Engineer: The target is a DUF5802 family protein from Haloarchaeobius: MFEALSSGFVVGQLSVLPTVGERPTLGEPEFAAAVDSTGDRETGYLLAHLPGCYIRVWVDTTTPAETLAVPTATVVDCDLDEGPMPVLFARATTARYLDRWLW

The starting binder is a nanobody: EVQLVESGGGLVQAGGFLRLSCELRGSISSLNNMAWFRQAPGKEREFVAGMLGDYPVTEFVKGRFTISRDNAKSTVYLQMSSLKPEDTAIYFCAREDSSWLNLDAEEMAYWGRGTQVTVSS

How does it sit on the target?

Analyst: All structures and outcomes here are computed predictions, and real binding may differ. Numbering runs sequentially along each chain, with no antibody scheme.

CDR3 lies along a target strand, with binder Leu101 and Leu103 forming backbone hydrogen bonds to target Val11 and Phe9. Binder Trp100 rests against target Val10 and helix residues Glu30, Phe31 and Ala34, while binder Asp104 and Glu107 form salt bridges with target Arg91. From CDR2, Leu52 covers target Val11, Gly12 and Gln13, and Tyr55 meets target Pro86. Framework Phe60 lies against target Leu5, Ser6 and Leu88.

Engineer: Call the best design so far the parent. What happens with Leu101 to Phe and Asp104 to Arg in its CDR3?

Analyst: This candidate underperforms badly in silico and has no reliable pose. Asp104 normally bonds to the backbone of target Gly8 and pairs with target Arg91, so arginine may bring charge repulsion. Phe101 could also be responsible.

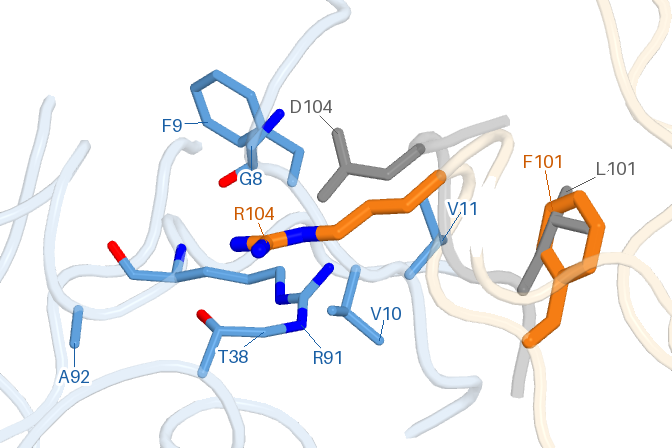
Leu101 to Phe and Asp104 to Arg overlaid on the parent's pose, with old side chains gray, new ones orange and target residues, including Val11 and Arg91, blue. Each close-up shows one of several predicted models, with close polar atoms joined by dashes; the text counts only contacts that most of the models share.

Engineer: And Leu52 to Tyr, in CDR2?

Analyst: Predicted affinity falls sharply, and the binder cannot be placed with confidence. Leucine fits against the target strand from Val11 to Gln13, where a longer, rigid ring may lack room.

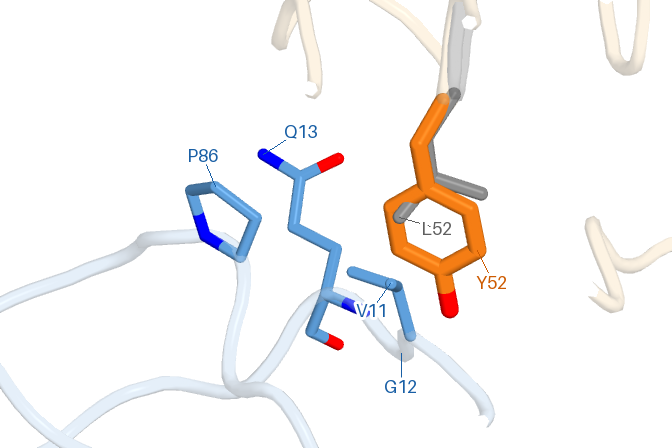
Leu52 to Tyr overlaid on the parent's pose, beside target Val11, Gly12, Gln13 and Pro86.

Engineer: What about Leu103 to Thr, in CDR3?

Analyst: It outperforms the starting design in silico and becomes the parent. Leucine leans on target Ser6, Phe9 and Val11. Threonine keeps the backbone pairing and packing with Phe9, and adds hydrogen bonds to the backbone of target Ser6, Gly8 and Phe9. Binder Phe60 also gains contact with Phe9. A small hydroxyl side chain seems to suit the backbone groups exposed where this loop enters the strand.

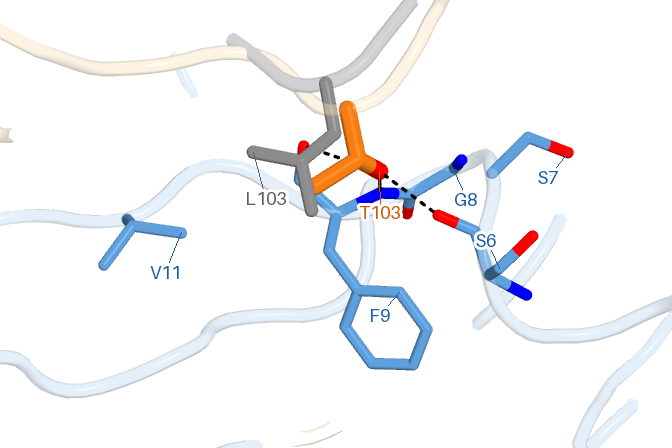
Leu103 to Thr beside target Ser6, Gly8, Phe9 and Val11.

Engineer: How does Ile28 to Thr in CDR1, with Thr103 to Leu, compare?

Analyst: It is expected to be a weaker binder. Neither residue at binder position 28 holds a steady target contact. Restoring leucine removes threonine's side-chain hydrogen bonds, the likelier cause. Binder Glu59 also loses target Leu88, and binder Phe60 loses target Phe9.

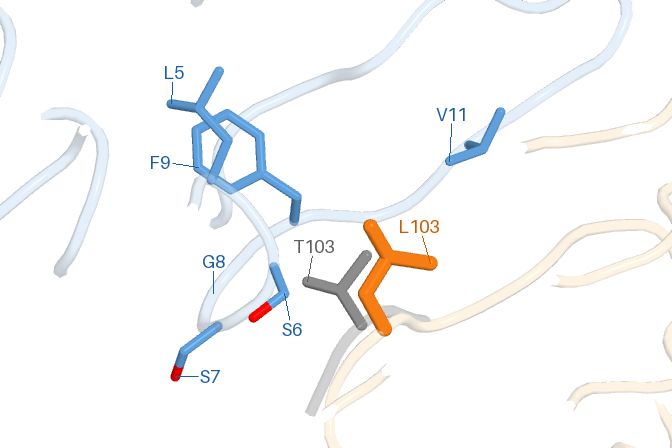
Thr103 to Leu beside target Leu5 through Phe9 and Val11.

Engineer: What of Leu101 to Asn with Asn102 to Asp, both in CDR3?

Analyst: The pair is predicted to be very damaging, leaving no dependable pose. In the parent, Leu101 pairs with the backbone of target Val11, and Asn102 only grazes target Phe9, Val10 and Arg91. The mutations may unsettle this stretch of CDR3, though their effects cannot be separated.

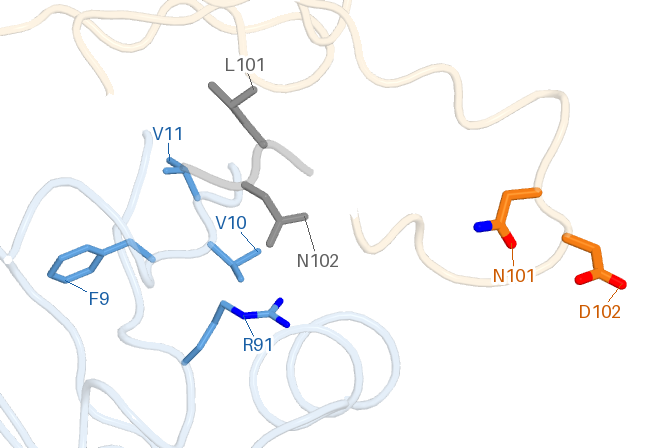
Leu101 to Asn and Asn102 to Asp overlaid on the parent's pose, near target Phe9, Val10, Val11 and Arg91.

Engineer: And Ser99 to Arg, in the same loop?

Analyst: Predicted affinity increases, so Arg99 joins Thr103 in the parent. Serine has no lasting target contact, whereas arginine forms salt bridges with target Glu28, Glu30 and Glu66. Its length and positive charge appear to bring an unused acidic patch within reach.

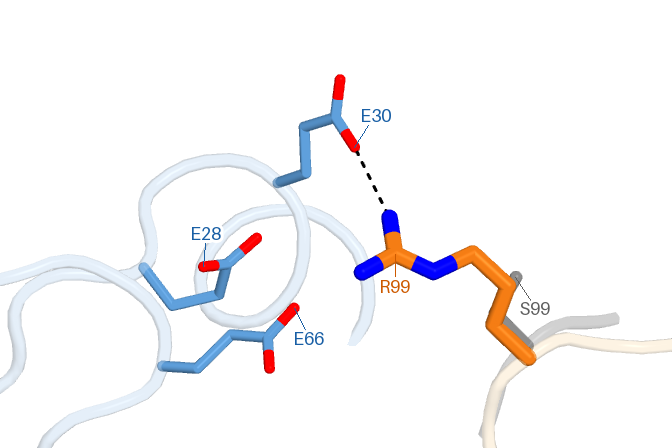
Ser99 to Arg with target Glu28, Glu30 and Glu66.

Engineer: What do Trp100 to Leu and Thr103 to Phe do in CDR3?

Analyst: The candidate is expected to bind far more weakly, and its placement is uncertain. Leucine offers less surface than tryptophan to target Val10 and the adjoining helix, while phenylalanine cannot supply threonine's side-chain hydrogen bonds. Either loss could matter.

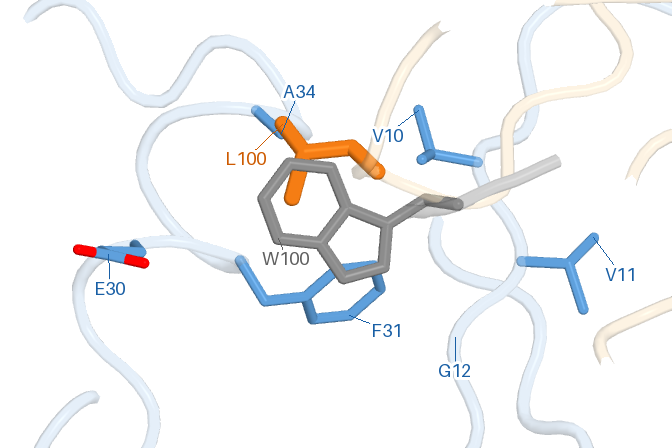
Trp100 to Leu overlaid on the parent's pose, near target Val10, Glu30, Phe31 and Ala34.

Engineer: Suppose Asn102 to Asp comes with Thr103 to Leu?

Analyst: That underperforms by a wide margin in silico. Asn102, which in this parent hydrogen bonds to target Arg91, gives way to an aspartate that forms a salt bridge there. Leu103 again lacks the bonds to the target loop. The drop exceeds that of the earlier leucine reversion, hinting that Asp102 carries a cost despite its charge pairing, but the contacts do not show why.

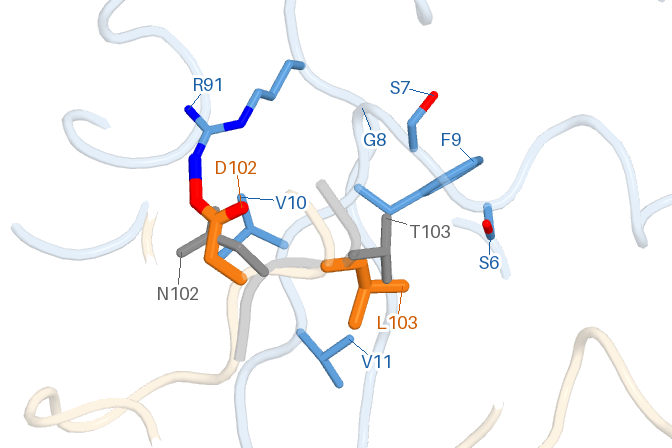
Asn102 to Asp and Thr103 to Leu beside target Ser6 through Val11 and Arg91.

Engineer: How about Arg99 to Lys with Thr103 to Leu?

Analyst: Predicted affinity decreases. Lysine keeps the salt bridges to the same target glutamates, while leucine trades threonine's side-chain hydrogen bonds for packing on target Ser6 and Val11. That points toward position 103, although lysine is not tested alone.

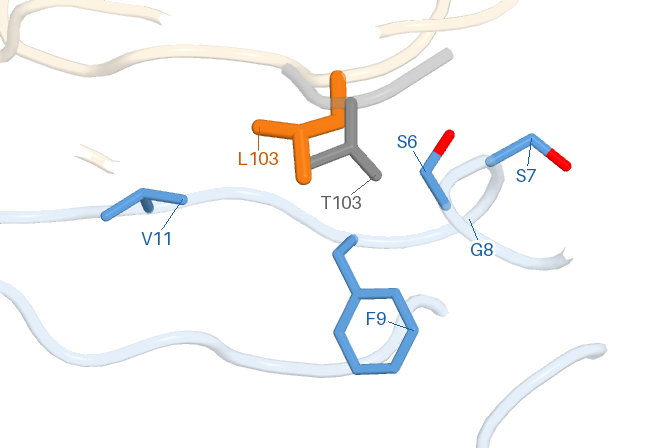
Thr103 to Leu with target Ser6, Gly8, Phe9 and Val11.

Engineer: And Tyr55 to Trp in CDR2, with Thr103 to Asn?

Analyst: Together they are predicted to be highly damaging. Trp55 keeps target Pro86 but loses tyrosine's contact with Gln13. Asn103 bonds to the backbone of target Ser7 and Phe9, giving up the bonds to Ser6 and Gly8, and binder Asp104 loses its own bond to Gly8. Polarity alone may be insufficient at 103, though Trp55 could share the blame.

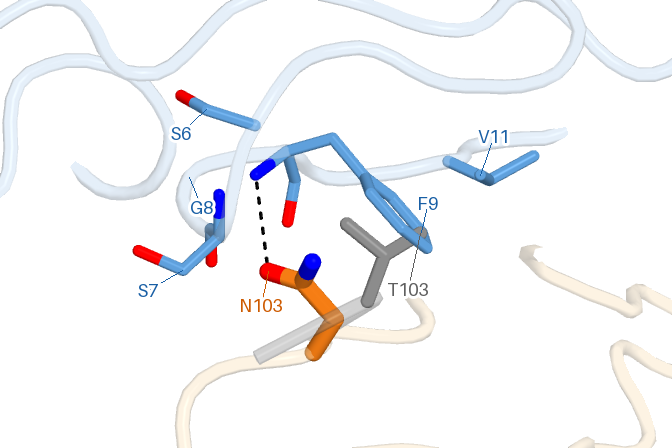
Thr103 to Asn beside target Ser6, Ser7, Gly8 and Phe9.

Engineer: What does Leu101 to Trp do alone?

Analyst: A much weaker binder is expected. The backbone bond to target Val11 survives, and the ring adds packing there. However, binder Val57 shifts from target Val11 to Leu88, and binder Arg99 loses its salt bridge to target Glu30. The extra bulk may displace neighbors from useful positions.

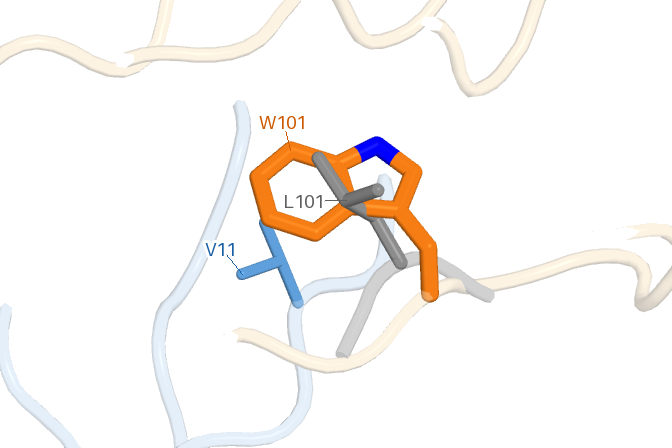
Leu101 to Trp beside target Val11.

Engineer: What about Leu52 to Trp with Leu101 to Phe?

Analyst: This candidate severely underperforms in silico, with no convincing bound arrangement. Both parent leucines meet the target strand around Val11. Crowding is a plausible reading, consistent with the single aromatic mutations at each position.

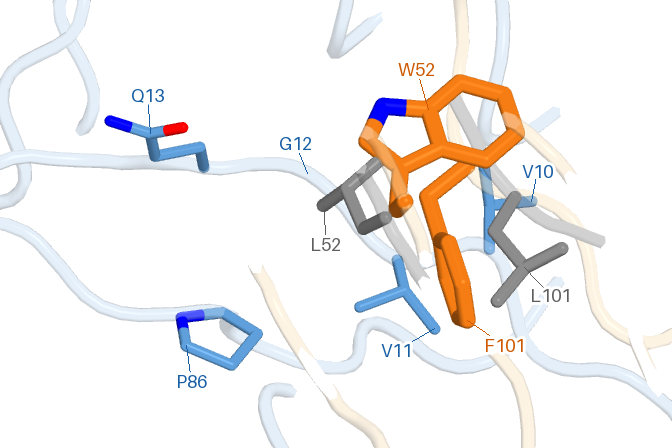
Leu52 to Trp and Leu101 to Phe overlaid on the parent's pose, near target Val10 through Gln13 and Pro86.

Engineer: And Trp100 to Pro?

Analyst: Predicted affinity drops steeply, and no trustworthy pose emerges. Proline removes the broad ring spanning target Val10, Glu30, Phe31 and Ala34. It also constrains the backbone beside binder Leu101, so lost packing and altered loop shape are both possible causes.

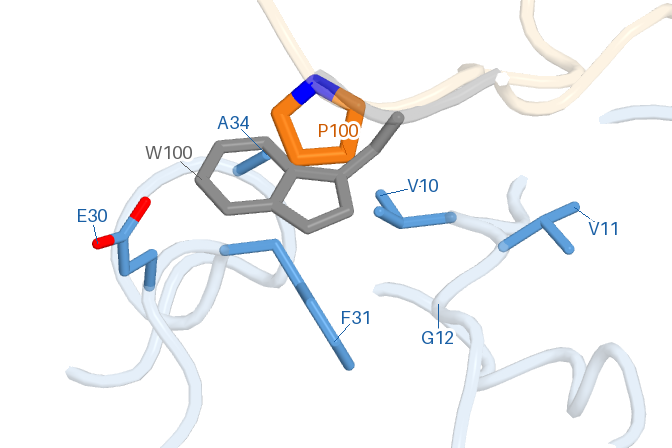
Trp100 to Pro overlaid on the parent's pose, beside target Val10, Glu30, Phe31 and Ala34.

Engineer: How does Val57 to Met in CDR2 fare with Thr103 to Met?

Analyst: The combination is predicted to be strongly damaging. Met57 touches target Val11 and Pro86, as valine does. Met103 reaches target Val11 and Leu88 but gives up the hydroxyl's bonds. Binder Tyr55, Glu59 and Phe60 also lose target Gln13, His49 and Phe9, respectively. Added nonpolar contact apparently fails to compensate, though neither mutation is isolated.

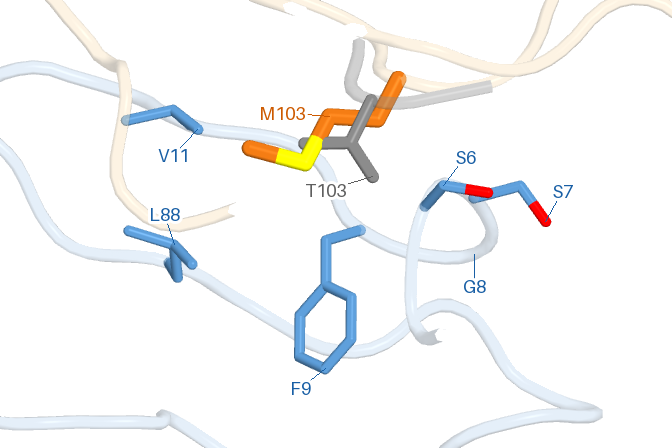
Thr103 to Met with target Ser6 through Phe9, Val11 and Leu88.

Engineer: What happens with Trp100 to Met and Thr103 to Gln?

Analyst: Binding is expected to be far weaker, and the pose is too uncertain to read. Flexible methionine may be a poor substitute for tryptophan's flat face against the helix, and glutamine may be too long to reproduce threonine's bonds.

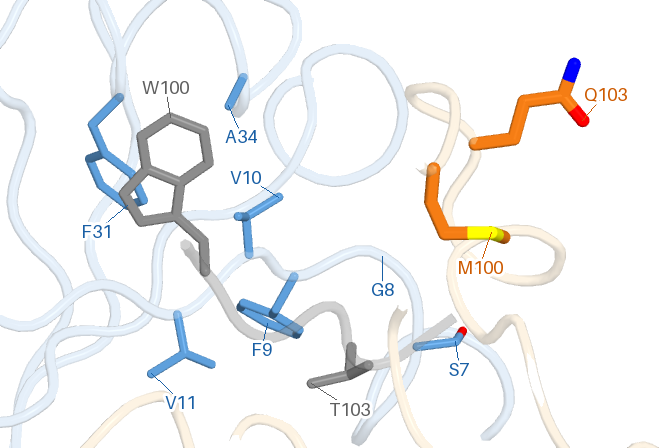
Trp100 to Met and Thr103 to Gln overlaid on the parent's pose, near target Ser7 through Val11, Phe31 and Ala34.

Engineer: And Tyr55 to Arg in CDR2, with Asn102 to Pro in CDR3?

Analyst: The pair is predicted to be advantageous, and both are kept. Arg55 preserves packing on target Gln13 and Pro86, and adds contact with Pro84, including a hydrogen bond to its backbone. Pro102 gives up asparagine's bond to target Arg91 and only brushes the surface. Arginine's reach may help, or proline may steady CDR3, but neither can be credited alone.

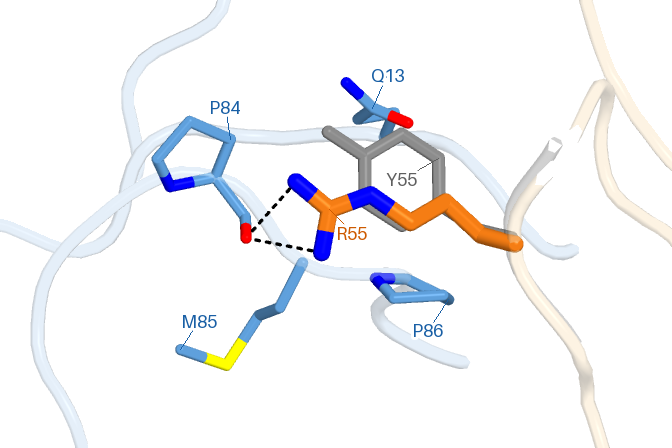
Tyr55 to Arg beside target Gln13, Pro84, Met85 and Pro86.

Engineer: Which design comes out best overall?

Analyst: The one carrying Tyr55 to Arg, Ser99 to Arg, Asn102 to Pro and Leu103 to Thr: EVQLVESGGGLVQAGGFLRLSCELRGSISSLNNMAWFRQAPGKEREFVAGMLGDRPVTEFVKGRFTISRDNAKSTVYLQMSSLKPEDTAIYFCAREDSRWLPTDAEEMAYWGRGTQVTVSS

It far outperforms the starting design in silico, and its interface is predicted with confidence.

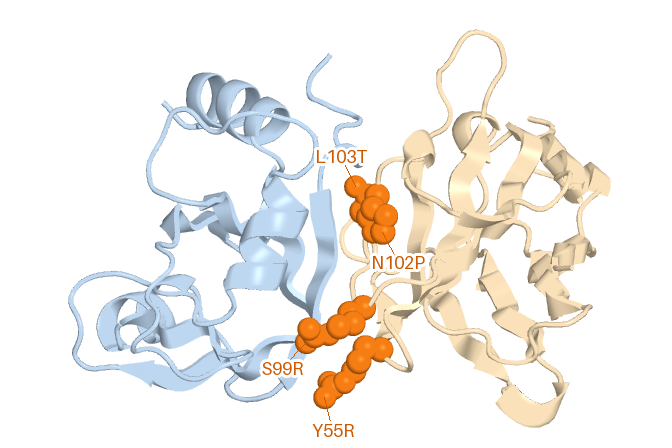
The final complex, with the target pale blue, the binder pale orange and side chains that differ from the start as orange spheres.

Engineer: So what does this target want from a binder?

Analyst: The predictions favor a CDR3 whose backbone pairs with target Phe9 and Val11, flanked by well-matched side chains. That means a small hydroxyl at binder position 103 for the target loop's backbone, tryptophan at 100 against the strand and helix, and a long positive residue at 99 for the glutamate patch. Binder Asp104 keeps its pairing with target Arg91, while binder Leu52, Val57 and Phe60 supply nonpolar packing. Arg55 and Pro102 are favored as a pair.

They disfavor aromatic bulk at binder positions 52 and 101, and proline at 100. Every other candidate that replaces Trp100, Thr103 or Asp104, or introduces Asp102, also underperforms in silico, though that evidence comes from paired mutations.